Engineer: The target is a PqqD family protein from unclassified Gemmatimonadota: MRLPTADPQVICCGVAGGAVLLSTEQEVYYGLNTVGAYVWEHLPPVCQTVEQLSAALSALHPDVPVESIRADIQELLDALGAHGLVHSPVGAPTCDDSVAPHSVS

The starting nanobody, numbered sequentially like the target, is: EVQLVESGGGLVQPGGSLRLSCAASGRSFSLYDMGWFRQAPGKGRELVASISSDGGSTYYPDSVEGRFTISRDNAKRMVYLQMNSLRAEDTAVYYCAAARPFGPLGEWHYWGQGTQVTVSS

A model of the two together, with the target as the first chain:
């Protein structure tokens, strides 16, 4: 499943134990812990799919089942999208199938 | 999602010590930040300790700094609050809370039922 992309107007500042995001549109600060900051830093173009990101994070947390890591990443991405901090890729070329017959729908 | 259950509350004399425990069930505990809050009668909830998901960063407000210590054991899915040099003003219901890797700054997503701590002579 393709990863969403970061909103270009969101400012990310690294801090001890994670990061702080500022939505300049909403004037609200958001917190990312170390795991959240890792996910943010690995949004496209670093990783392209949820599967790639889950595998990368799973390698860092071998004591956590990969199914649990994928579920938490998806919850994180959904929450980021609900707050307007990321955007689903629509109509964009992707690396996962190289075919674009339905990229505009 | 995670479920949190506190234990270890009780009655203690001023100057005494008490250790609270929080058992987590559910998945991905080791990815969440954890915290302890307290709420005295007629007051709002206040954060008294927090610890990062990997245990590397802790925070304490001035009111408890040097007296309270948070720790976690990710293998056992436990969070602890060691409370030393207890005072009457520490009397409150203590809540364990968990924060997902992302949220509005200061937001905590999962809460336990609370455990009563009473400091009285």

Where does it sit?

Analyst: CDR3 lies along the target's Tyr29 to Leu32 strand and reaches the helix bearing Leu76, Ala79 and Leu80. CDR1 meets the target's Asn33, Val35, His61, Ser68 and Asp72. All structures here, and all verdicts on binding, are computed rather than measured.

Engineer: The first candidate changes binder Ser30 to Asn and Phe102 to Tyr. Ser30 grazes target Asp63 and Val64, while Phe102 nestles among Tyr30, Leu32, Leu76, Ala79, Leu80, His83 and Leu85. Gain or loss?

Analyst: A predicted loss. Asn30 rests on target Val64, but Tyr102 keeps only Leu76 and Ala79. A hydroxyl may suit this greasy pocket poorly, though either substitution could be responsible.

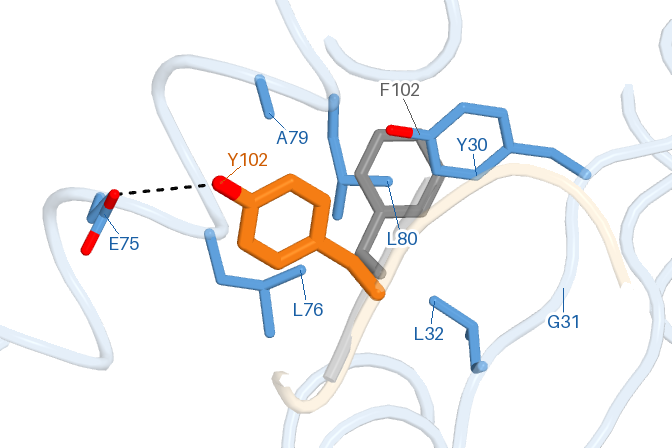
Binder Phe102 to Tyr near target Leu32, Leu76 and Ala79, with the old side chain gray, the new one orange and target residues blue. Each close-up shows one of several predicted models, with close polar atoms joined by dashes; the description keeps to bonds found in a majority of the models.

Engineer: Binder Ser28 hydrogen-bonds to target Asp72 and the Ser68 backbone. Would Ser28 to Ile beat the starting design?

Analyst: Probably not; it is expected to fall short. Ile28 finds no lasting contact, and having no hydroxyl, it cannot replace those bonds.

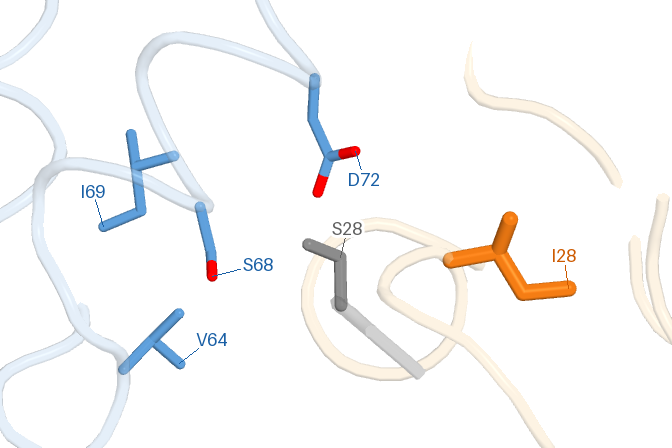
Binder Ser28 to Ile beside target Ser68 and Asp72.

Engineer: Take that same Ser28 to Trp, with Gly103 to Tyr. Gly103 pairs backbones with target Gly31. Does that raise, lower or preserve binding?

Analyst: It sharply lowers predicted binding. Trp28 trades serine's bonds for contact with target Val64. Tyr103 keeps the backbone bond and presses on Gly31 and Leu32. Either bulky ring may crowd the interface.

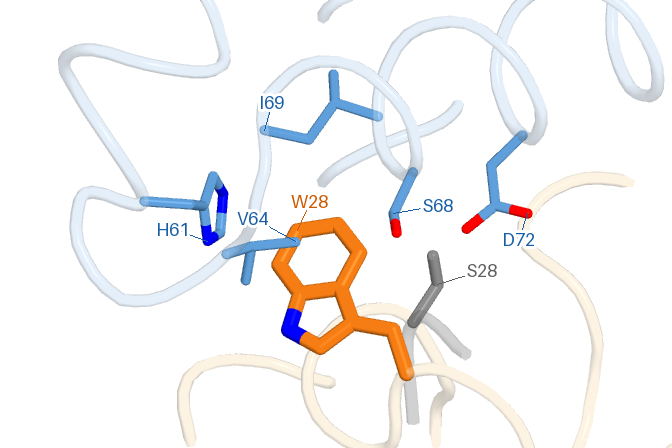
Binder Ser28 to Trp near target Val64, Ser68 and Asp72.

Engineer: Binder Arg100 only brushes target Glu75. Is Arg100 to Lys a gain or a loss?

Analyst: A gain in the model, making this the current lead. Lys100 forms a salt bridge with Glu75, and binder Ser53 picks up a hydrogen bond to target Thr34. The charge is unchanged, so lysine probably just positions it better.

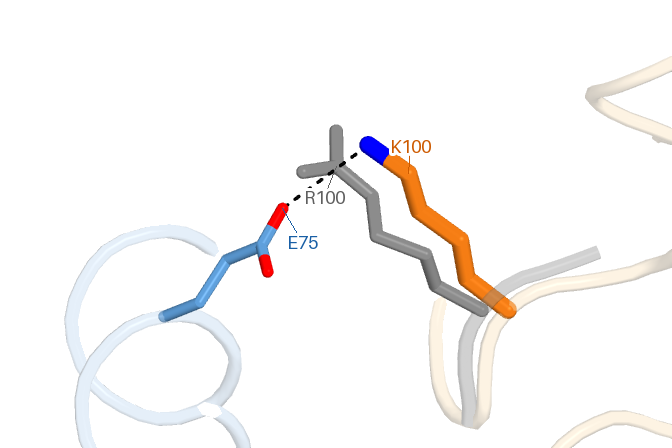
Binder Arg100 to Lys beside target Glu75.

Engineer: Binder Pro101 lies against target Asn33 and Val35 and pairs backbones with Asn33. Would Pro101 to Asp beat the current lead?

Analyst: It is predicted to fall far short. Asp101 keeps the backbone bond but packs against target Leu76 instead, and binder Asp33 and Ser53 lose their hydrogen bonds. Proline's ring may hold the loop in shape, and a carboxylate is a poor neighbor for leucine.

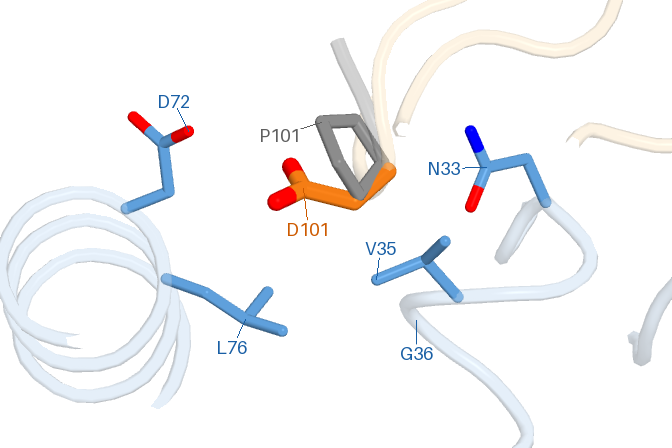
Binder Pro101 to Asp among target Asn33, Val35 and Leu76.

Engineer: Next come Ser53 to Arg and Pro104 to Arg. Ser53 bonds to target Thr34, while Pro104 now skims Tyr29, Tyr30 and Gly31. What happens to binding?

Analyst: The prediction is that it rises, and both join Lys100 in the current lead. Arg53 hydrogen-bonds to target Thr34 and His61 and lies across Val35, while Arg104 leans on Val28 and Tyr30. Longer reach plausibly helps, but the credit cannot be divided.

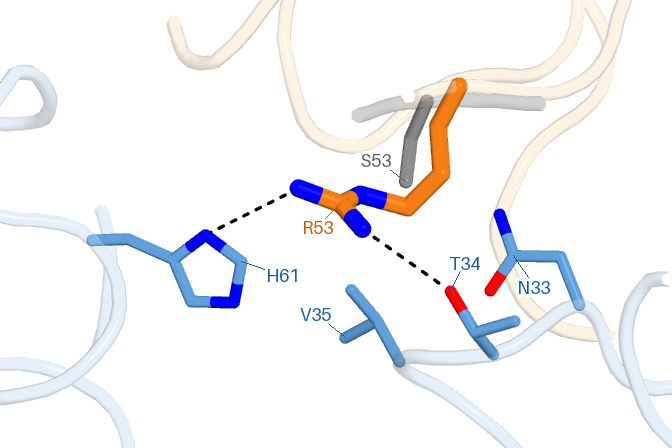
Binder Ser53 to Arg near target Thr34, Val35 and His61.

Engineer: Consider Phe102 to Leu with Leu105 to Pro. Phe102 fills its pocket, and Leu105 touches target Tyr29 and Tyr30, with a backbone bond to Tyr29. Gain or loss?

Analyst: A large computed loss. Leu102 no longer reaches target Leu76, His83 or Leu85. Pro105 still touches Tyr29, but proline has no amide hydrogen to donate, and the backbone bond disappears. Both could contribute.

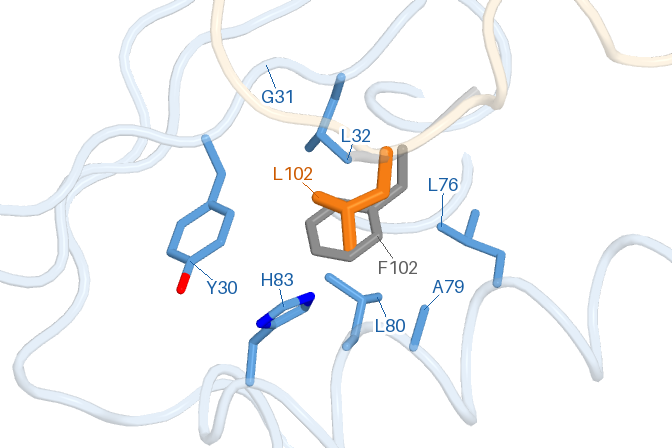
Binder Phe102 to Leu among target Leu32, Leu76, Leu80 and His83.

Engineer: Suppose Phe102 to Leu, in that pocket, comes with Ala99 to Pro. Ala99 hardly meets target Asn33. Would that beat the current lead?

Analyst: It is expected to fall far short. No reliable bound arrangement emerges, so there are no contacts to explain why.

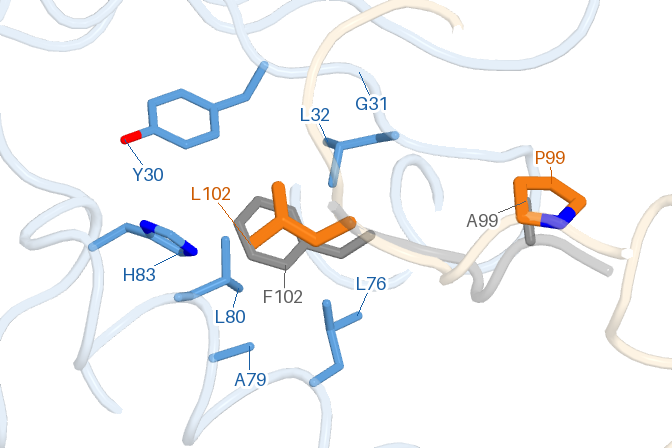
Binder Phe102 to Leu and Ala99 to Pro, with target Tyr30, Leu32 and Leu80.

Engineer: Now Arg53 to Ser and Leu105 to Pro. Arg53 spans target Thr34, Val35 and His61, and Leu105 bonds to the Tyr29 backbone. Does binding rise, fall or hold?

Analyst: It falls in the model. Ser53 only grazes Thr34 and Val35, while Pro105 touches both target tyrosines without the backbone bond. Lost hydrogen bonds at either position could account for it.

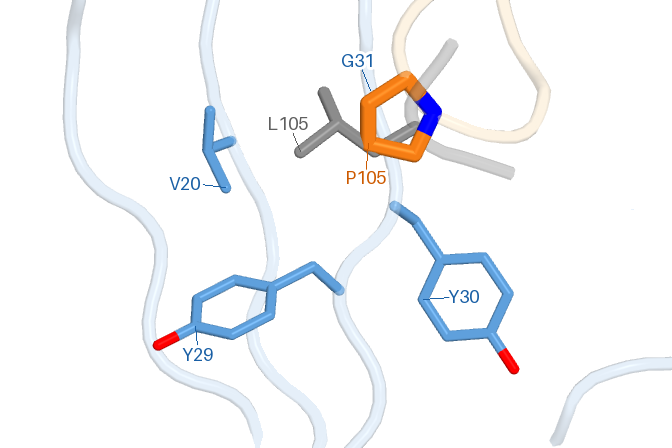
Binder Leu105 to Pro beside target Tyr29 and Tyr30.

Engineer: What about Pro101 to Ala with Phe102 to Ile? The proline sits on target Asn33 and Val35, and the phenylalanine in its pocket. Gain or loss?

Analyst: A large predicted loss. Ala101 keeps its backbone bond but shifts its packing to target Leu76. Ile102 misses Ala79, His83 and Leu85, and CDR1 sheds contacts too. The loop tip may seat differently without its two rings.

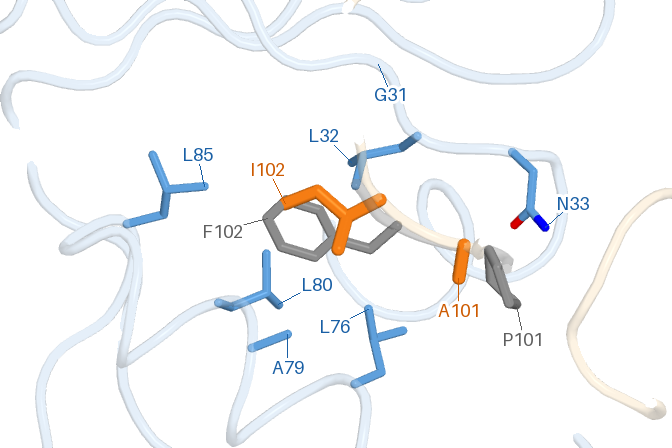
Binder Pro101 to Ala and Phe102 to Ile, with target Asn33, Leu76 and Leu80.

Engineer: Would Ala99 to Pro with Leu105 to Pro beat the current lead? Ala99 brushes target Asn33, and Leu105 pairs with Tyr29.

Analyst: It would fall well short, by prediction. Pro99 gains packing and a backbone bond with target Asn33, but binder Leu31 loses its own bond there, and Pro105 again lacks the Tyr29 bond. The contacts seem to be rearranged at the expense of useful ones.

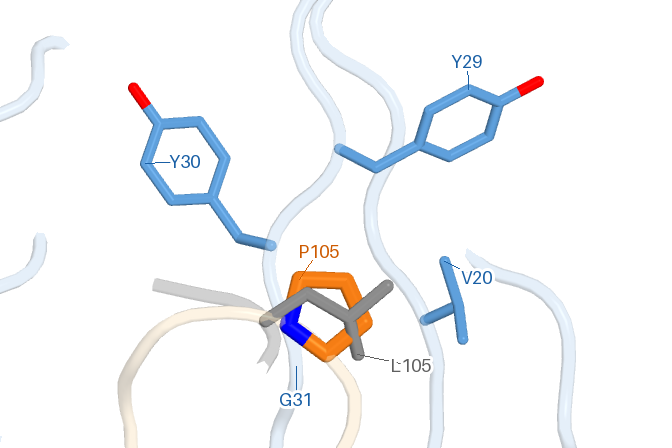
Binder Leu105 to Pro near target Val20, Tyr29 and Tyr30.

Engineer: Next are Arg27 to Asn and Leu105 to Met. Arg27 currently forms salt bridges with target Asp72 and Glu75, and Leu105 lies along Tyr29 and Tyr30. How does binding respond?

Analyst: Computed binding rises, and both enter the current lead. Asn27 gives up the salt bridges and rests on target Pro65. Met105 keeps the backbone bond and both tyrosines, and adds Val20. Its flexible, nonpolar chain may fit that patch better, though neither substitution is tested alone.

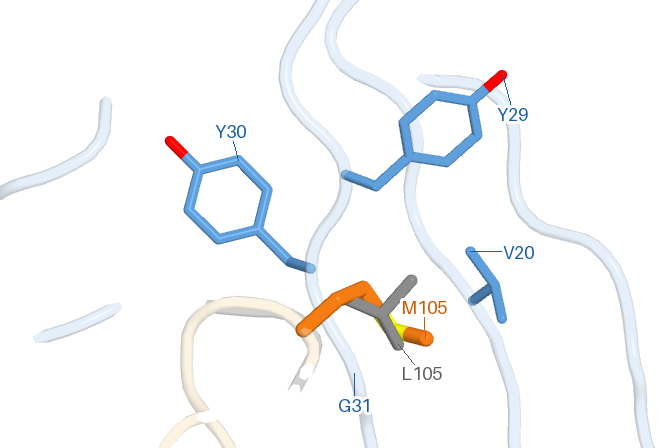
Binder Leu105 to Met against target Val20, Tyr29 and Tyr30.

Engineer: Binder Asp33 now scarcely touches the target's Asn33. Is Asp33 to Asn a gain or a loss?

Analyst: Seemingly neither; the prediction is a wash, so Asp stays. The new side chain is just as peripheral, which probably explains why the charge matters little.

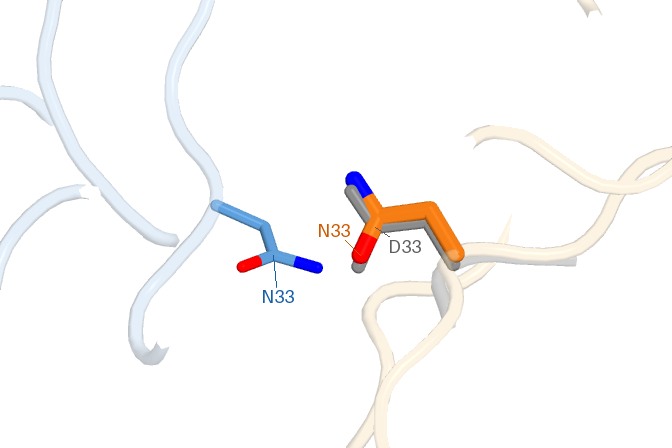
Binder Asp33 to Asn beside target Asn33.

Engineer: Would Leu31 to Trp with Arg53 to Lys beat the current lead? Leu31 contacts target Val35, His61, Val64 and Asp72, and its backbone bonds to Asn33. Arg53 bonds to Thr34 and His61.

Analyst: It is modelled as falling far short. Trp31 reaches target Ile69 but loses His61 and Val64. Lys53 touches Val35 without either hydrogen bond. Tryptophan may be too large, and lysine may not bridge two partners as arginine's broad tip does.

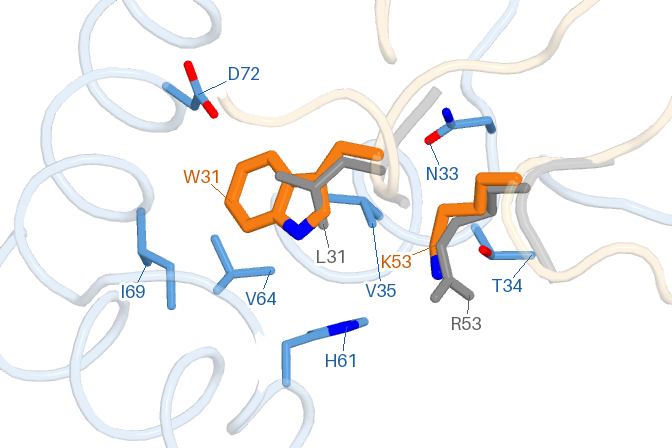
Binder Leu31 to Trp and Arg53 to Lys, with target Thr34, Val35, His61 and Val64.

Engineer: Take Met34 to Ala and Arg104 to Pro. Met34 has no persistent target contact, and Arg104 now touches only target Tyr30. Does that raise, lower or preserve binding?

Analyst: It preserves predicted binding, and the current lead stands. Ala34 stays clear of the target, and Pro104 also meets Tyr30. That hints that Arg53 supplies more of the earlier paired gain than Arg104.

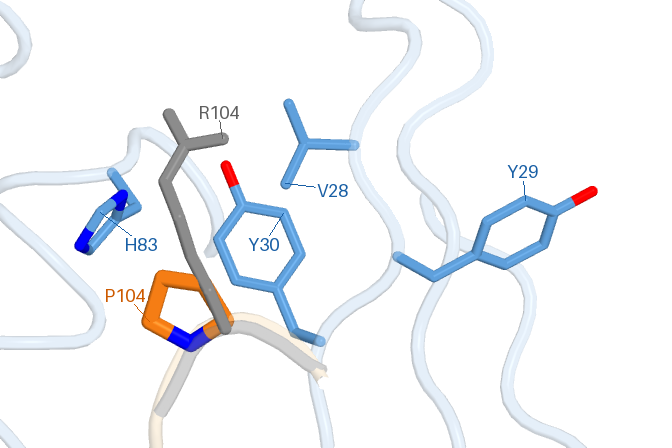
Binder Arg104 to Pro near target Val28 and Tyr30.

Engineer: Now Ser28 to Arg and Pro101 to Leu. Ser28 bonds to target Asp72, and Pro101 sits on Asn33 and Val35. Gain or loss?

Analyst: A large loss, as computed. Arg28 forms salt bridges with target Asp72 and Glu75, and Leu101 adds Gly36, Asp72 and Leu76, while binder Arg53 swaps its Thr34 bond for a salt bridge with Asp63. These richer contacts do not explain the result. Losing proline's rigidity is one possibility.

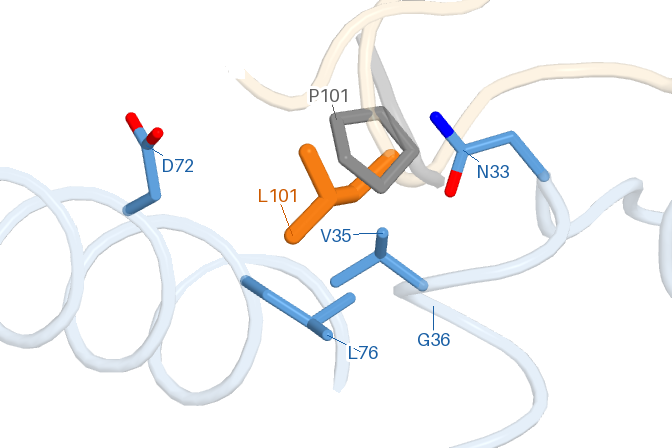
Binder Pro101 to Leu among target Asn33, Val35, Gly36 and Leu76.

Engineer: Would Phe102 to Leu alone, in the pocket running from target Tyr30 to Leu85, beat the current lead?

Analyst: It is expected to fall far short. Leu102 keeps target Tyr30, Leu32, Ala79 and Leu80 but loses Leu76, His83 and Leu85, and binder Met105 loses its backbone bond. This isolates the substitution: being hydrophobic is apparently insufficient without the ring's size and shape.

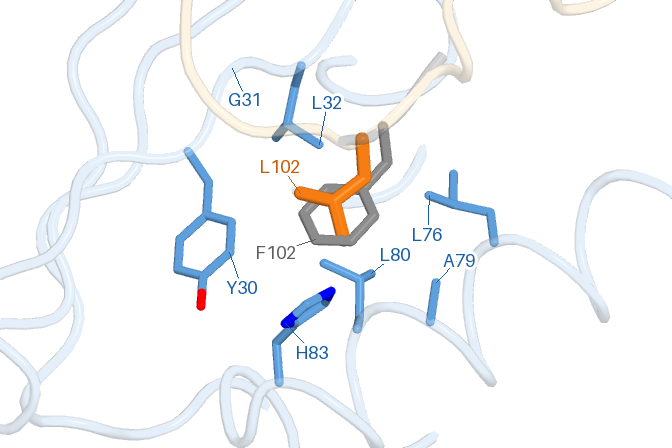
Binder Phe102 to Leu near target Leu76, Ala79, Leu80 and His83.

Engineer: Consider Leu31 to Glu with Arg104 to Leu. Leu31 lies among target Val35, His61, Val64 and Asp72, and Arg104 on Tyr30. What happens to binding?

Analyst: The prediction drops steeply, with no dependable docking position to read contacts from. A negative charge beside the target's valines and Asp72 is a plausible cause, but remains a guess.

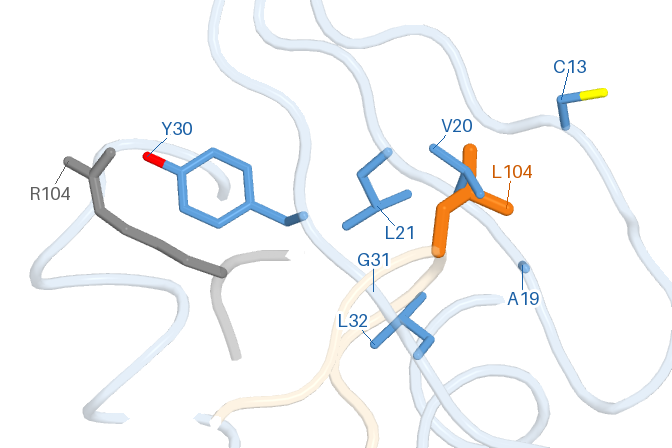
Binder Arg104 to Leu, laid onto the earlier design's pose, near target Val20, Leu21 and Tyr30.

Engineer: Which design is best overall?

Analyst: The one carrying Asn27, Arg53, Lys100, Arg104 and Met105. Its predicted binding is far better than the starting design's, and its interface is modelled with confidence. The sequence is: EVQLVESGGGLVQPGGSLRLSCAASGNSFSLYDMGWFRQAPGKGRELVASISRDGGSTYYPDSVEGRFTISRDNAKRMVYLQMNSLRAEDTAVYYCAAAKPFGRMGEWHYWGQGTQVTVSS

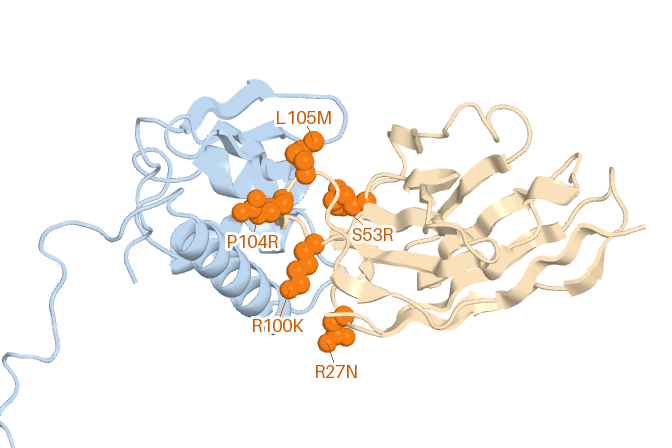
The final complex, with the target pale blue, the binder pale orange and side chains that differ from the start as orange spheres.

Engineer: What does this target want from a binder?

Analyst: The predictions favor a CDR3 with rigid Pro101 against target Asn33 and Val35, and Phe102 filling the hydrophobic pocket. Backbone bonds from binder 101, 103 and 105 hold the loop along the target's strand, and Lys100 pairs with target Glu75. Single substitutions support Lys100, Pro101 and Phe102, along with a small hydrogen-bonding Ser28 facing target Asp72.

Paired substitutions suggest a medium nonpolar side chain at binder 31, arginine at 53 to bridge target Thr34 and His61, and methionine at 105 to reach Val20. Binder positions 33, 34 and 104 look more tolerant, and salt bridges from 27 seem dispensable.

The predictions argue against replacing Pro101, Phe102 or Ser28 and, less directly, against proline at 99 or 105, bulk at 31 or 103, and negative charge at 31. Extra contacts alone do not guarantee better predicted binding.